A nanobody against a nucleotidyltransferase, round by round

Our target is a nucleotidyltransferase from the bacterial candidate phyla.

Target sequence: MNNALESITDDFNKALNRLSEALELAPTRIHKDATIQRFEFCFELSWKTIKLFLNNQGIECKSPRDCFRRAADYGLIDNPARWFDFLDARNLIAHTYNIKTADKIYKKAAIFRKNAQKLLNELKEQ

Starting nanobody, numbered sequentially rather than by an antibody scheme: QVQLVESGGGLVQAGGSLRLSCAASGSLANVLVAGWYRQAPGKQRELVAAINRNGDTEYADSVKGRFTLSRDNAKNTVYLQMNSLKPEDTAVYYCNVLAYRQYWGQGTQVTVSS

Every verdict on binding here comes from a predicted structure, so structures and outcomes alike are computed rather than measured.

We begin with L32D in the binder's CDR1, where the leucine rests against the target's A34 and Q37. After L32D, the predicted affinity for the target is higher, and this design becomes the incumbent, our best so far. The aspartate trades those contacts for a salt bridge with the target's R38, and the binder's V33, N96 and Y100 pick up packing. The likely lesson is that a negative charge beside this arginine is worth more than a hydrophobic touch.

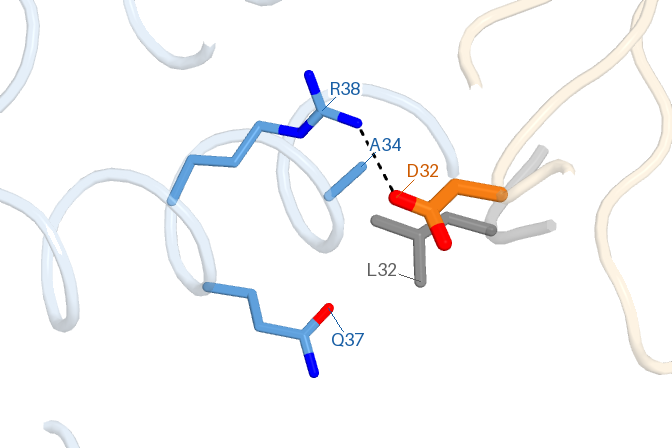
L32D beside the target's A34, Q37 and R38, with the old side chain in gray, the new one in orange and target residues in blue. Here and below, any dashes link polar atoms that lie close in one sampled model; the description keeps to bonds found in a majority of the models.

The next round is N96K/Y100W, both in CDR3. N96 lies against the target's L25, while Y100 packs on the target's R18 and hydrogen-bonds to it through its own backbone. Predicted binding is far worse than the incumbent's. The model cannot place the binder with confidence, so we have no new contacts to read. A charge beside a leucine could be costly, as could a bulkier ring, but we can't separate the two.

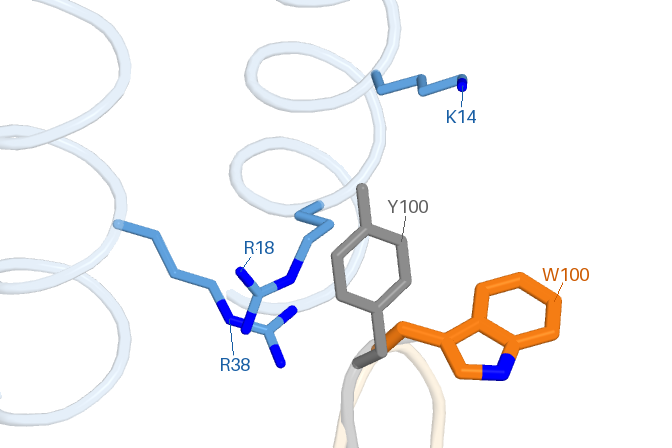
Y100W with the target's K14, R18 and R38.

Now take E58R in CDR2. The glutamate hydrogen-bonds to the target's T28 and to the backbone of R29 and I30, and packs against those last two. With arginine here, engagement with the target will likely be severely impaired. Again no reliable pose emerges. Backbone NH groups at the start of a helix welcome a carboxylate, and arginine probably offers the wrong charge and no suitable acceptor.

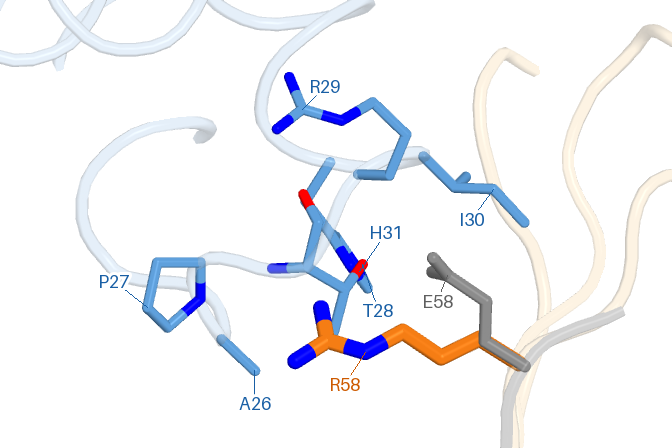
E58R laid onto the earlier design's pose, with the target's A26 through H31.

Next door is T57I, at a threonine that only grazes the target's I30. The predicted effect on binding is favorable, and we carry it forward. The isoleucine hardly reaches I30 either. Elsewhere, the binder's Q102 gains a hydrogen bond to the backbone of the target's E21, and E58 stops packing on the target's R29. The local contacts don't explain the gain.

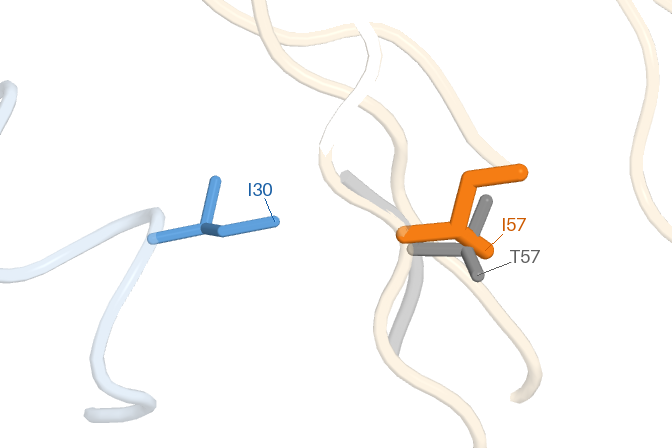
T57I with the target's I30.

That brings us to E58S/R101N. E58 still holds its hydrogen bonds to the target's T28, R29 and I30, and R101, in CDR3, now forms a salt bridge with the target's E21. After this pair, predicted affinity is lower. The serine merely touches T28, the asparagine finds no lasting partner, and the binder's Q102 loses hydrogen bonds too. Two polar anchors have gone at once, and either loss could account for the result.

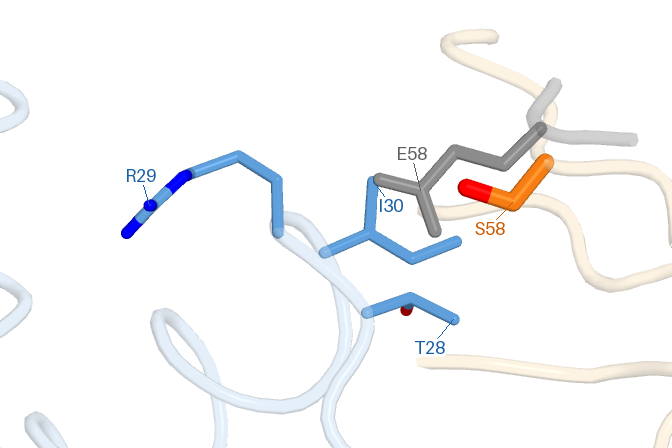
E58S with the target's T28, R29 and I30.

Consider L98W/R101Y. L98, in CDR3, nestles among the target's A22, L25 and R38, and R101 has its bridge to E21. Modelled binding falls far below the incumbent's. Yet the tryptophan keeps the leucine's partners and adds the target's H31 and A34, while the tyrosine lies on R18. Notice, though, that the binder's framework residues Y37 and L47 both let go of the target's A26. The large ring at 98 may be levering the framework away, although the pair leaves that unproven.

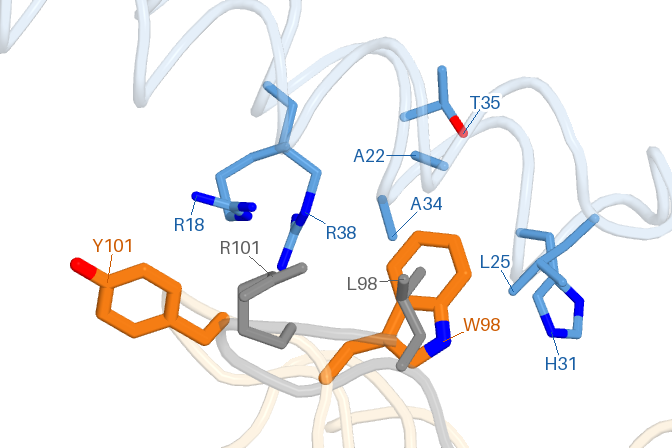
L98W/R101Y with the target's R18, A22, L25, H31, A34, T35 and R38.

We turn to R101W/Q102L. Alongside the R101 salt bridge, Q102 packs on the target's E21 and L25 and hydrogen-bonds to E21 and E24. If the binder takes on both mutations, its engagement will likely be enhanced, and this is our new incumbent. The tryptophan spreads over the target's K14, N17 and R18. The leucine keeps the packing on E21 and L25, and its backbone still bonds to E21. Charged side chains have long nonpolar stems, and covering them plausibly repays the lost polar contacts. The credit belongs to the pair.

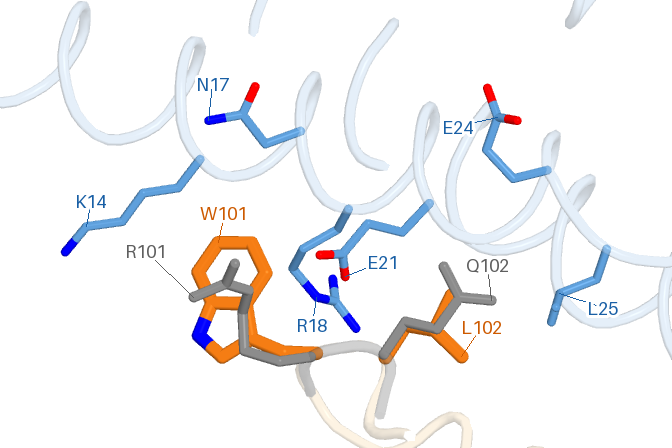
R101W/Q102L with the target's K14, N17, R18, E21, E24 and L25.

Here is a subtler mutation, L98I, at the leucine that touches the target's A22, L25 and R38. Its computed effect on binding is unfavorable. Of those three partners, isoleucine keeps only L25. The two side chains are the same size, but isoleucine branches closer to the backbone, so this site seems to select for shape as well as hydrophobicity.

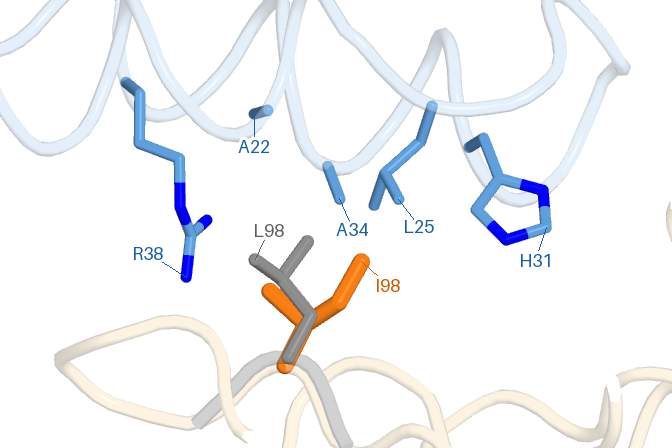
L98I with the target's A22, L25, H31, A34 and R38.

Then comes L102F, where the leucine covers the target's E21 and L25 and makes a backbone hydrogen bond to E21. After L102F, predicted affinity is much lower. There is no dependable pose to inspect, but a rigid aromatic ring may simply not fit where the leucine does.

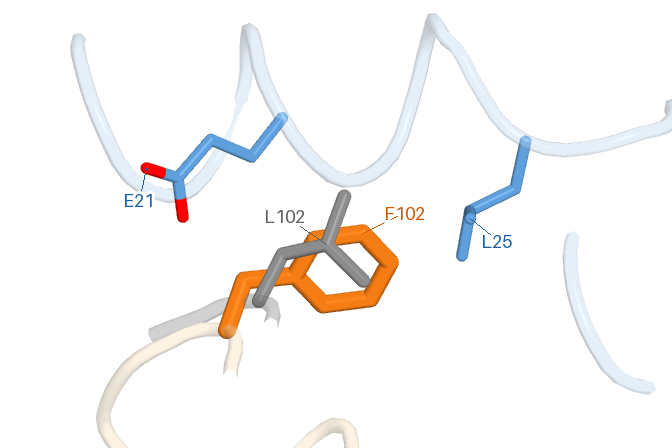
L102F with the target's E21 and L25.

In I57F/Y100T, we change an isoleucine that just brushes the target's I30 and the tyrosine that lies along its R18. Binding is predicted to be worse than the incumbent's. The phenylalanine still scarcely meets I30. The threonine keeps the backbone hydrogen bond to R18 but loses the packing, which makes the missing tyrosine ring a reasonable suspect, though we haven't tested it alone.

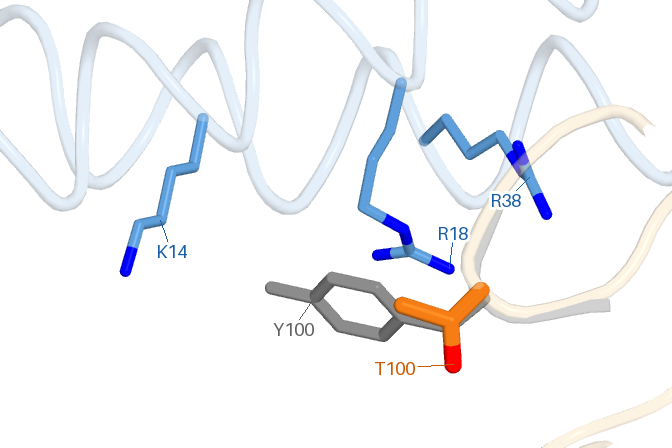
Y100T with the target's K14, R18 and R38.

Our next pair is D56E/N96L. In the incumbent, D56 of CDR2 makes only glancing contact with the target's I30, as N96 does with its L25. With these mutations, engagement will likely be about the same, and the incumbent stays. The glutamate remains peripheral. The new leucine packs on L25, but the binder's L98 loses that same contact, so we may just be exchanging one partner for another.

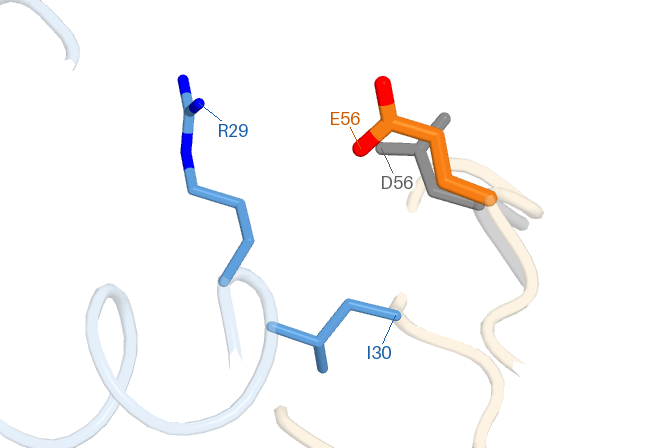
D56E with the target's R29 and I30.

Now look at A50G/Y100D. A50, in CDR2, lightly touches the target's I30 and H31, and Y100 has its packing and backbone bond with R18. The predicted effect is strongly unfavorable. The aspartate does form a salt bridge with R18, but the tyrosine's contacts go, and the binder's W101 slips off the target's K14 and N17. Glycine may also loosen CDR2. Whichever matters more, a new salt bridge is no guarantee of a better prediction.

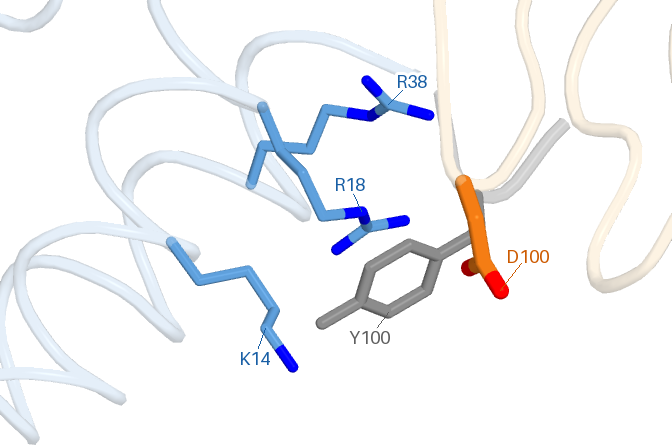
Y100D with the target's K14, R18 and R38.

We return to the leucine among the target's A22, L25 and R38 with L98P. The modelled affinity drops sharply, and the complex has no convincing arrangement. Proline lacks leucine's reach and constrains the backbone, so it probably both empties the site and distorts CDR3.

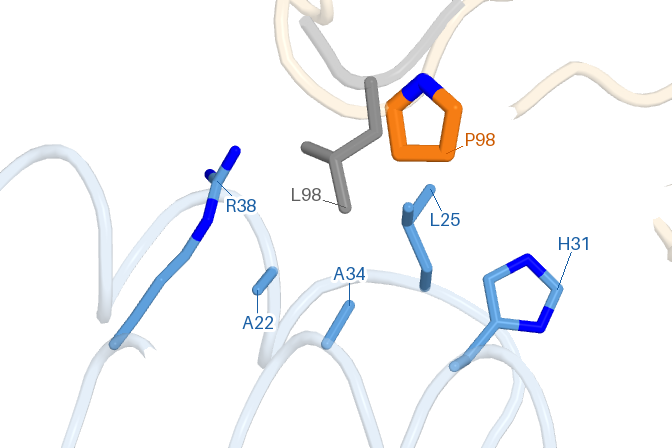
L98P laid onto the earlier design's pose, with the target's A22, L25, H31, A34 and R38.

Next is V33T/N96I. V33, in CDR1, sits against the target's I30 and H31, while N96 is only just in reach of its L25. Predicted binding is weaker than the incumbent's. The threonine loses I30, and the isoleucine takes over L25 from the binder's L98. We saw that exchange with N96L at no apparent cost, which points tentatively to the polar threonine as a poor neighbor for I30.

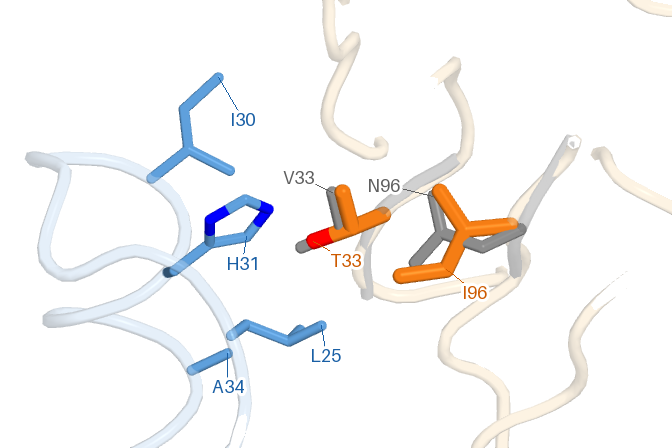
V33T/N96I with the target's L25, I30, H31 and A34.

What about L98D, again replacing the leucine that packs on the target's A22, L25 and R38? Engagement will likely be badly impaired. The prediction settles on no trustworthy pose. Although R38 is close, burying a carboxylate against alanine and leucine probably costs more than the arginine could repay.

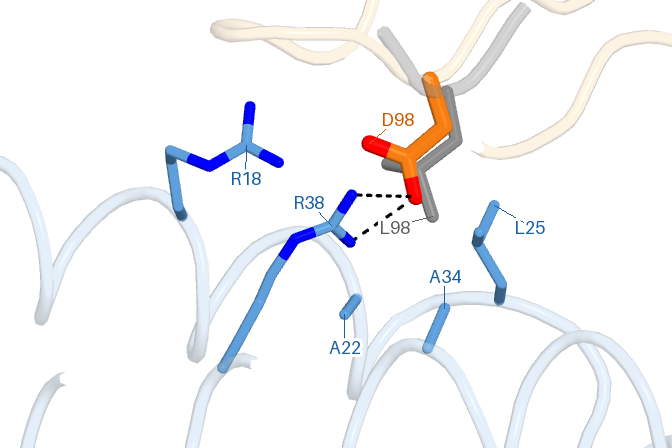
L98D with the target's R18, A22, L25, A34 and R38.

With W101R/L102A, we replace the tryptophan over the target's K14, N17 and R18 and the leucine over its E21 and L25. The computed effect on binding is unfavorable. Arginine restores the salt bridge to E21 but leaves the tryptophan's patch, and alanine keeps E21 but cannot reach L25. This supports the idea that nonpolar coverage by these two positions outweighs that bridge.

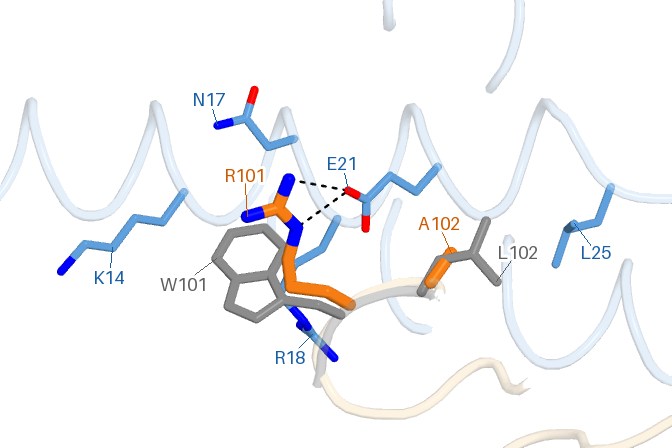
W101R/L102A with the target's K14, N17, R18, E21 and L25.

Now A99F/L102R. A99 hydrogen-bonds through its backbone to the target's R38, and L102 covers the target's E21 and L25. After this pair, predicted affinity is far lower. The phenylalanine keeps the backbone bond and adds nothing. The arginine gains a salt bridge to the target's E24 and another hydrogen bond to E21, but gives up L25. Losing L25 or accommodating an idle ring could hurt, though the contacts don't fully explain so large a fall.

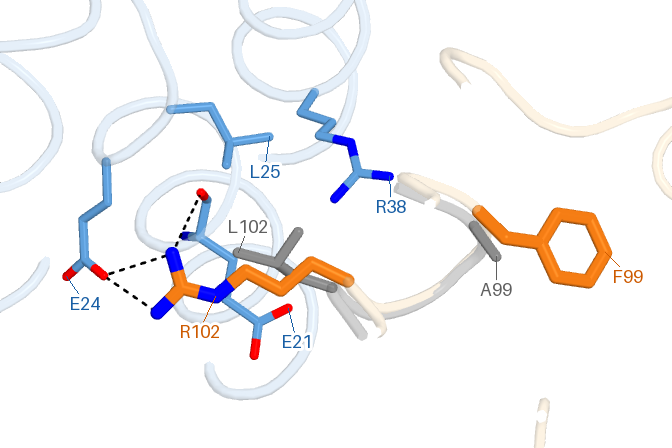
A99F/L102R with the target's E21, E24, L25 and R38.

We come to I57N, at the isoleucine that skims the target's I30. Predicted binding is on par with the incumbent's, and we keep the isoleucine. Asparagine makes just as little contact. Since a polar residue serves about equally well, the earlier gain from T57I is hard to attribute to hydrophobic packing.

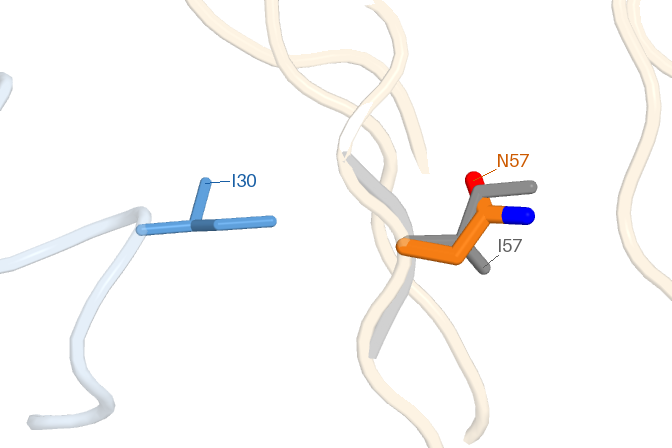
I57N with the target's I30.

The best design overall therefore carries L32D/T57I/R101W/Q102L. It has a confidently modelled interface and is predicted to bind far better than the starting nanobody.

Final sequence: QVQLVESGGGLVQAGGSLRLSCAASGSLANVDVAGWYRQAPGKQRELVAAINRNGDIEYADSVKGRFTLSRDNAKNTVYLQMNSLKPEDTAVYYCNVLAYWLYWGQGTQVTVSS

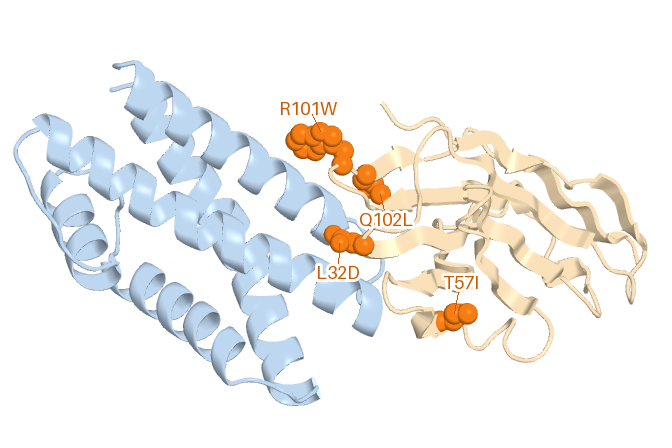
The whole final complex, with the target in pale blue, the binder in pale orange and the side chains that differ from the start as orange spheres.

So what does this target want? The predictions favor two acidic anchors on the binder: D32 pairing with the target's R38, and E58 accepting hydrogen bonds from its T28 to I30 stretch. They favor leucine specifically at 98, against the target's A22, L25 and R38. They also favor tryptophan at 101 together with leucine at 102, covering the helix face from K14 to L25, and, less certainly, tyrosine at 100 and valine at 33. The binder's framework residues Y37, L47 and W104 complete the surface around the target's L25, A26 and H31, though we never vary them. Positions 56, 57 and 96 seem to offer some latitude.

The predictions argue against a positive charge at 58, against changing the shape or polarity of 98, and against phenylalanine at 102. They also discourage trading CDR3 packing for salt bridges. On this surface, charge appears to pay at the two anchors, while CDR3 does best with well-fitted nonpolar and aromatic side chains.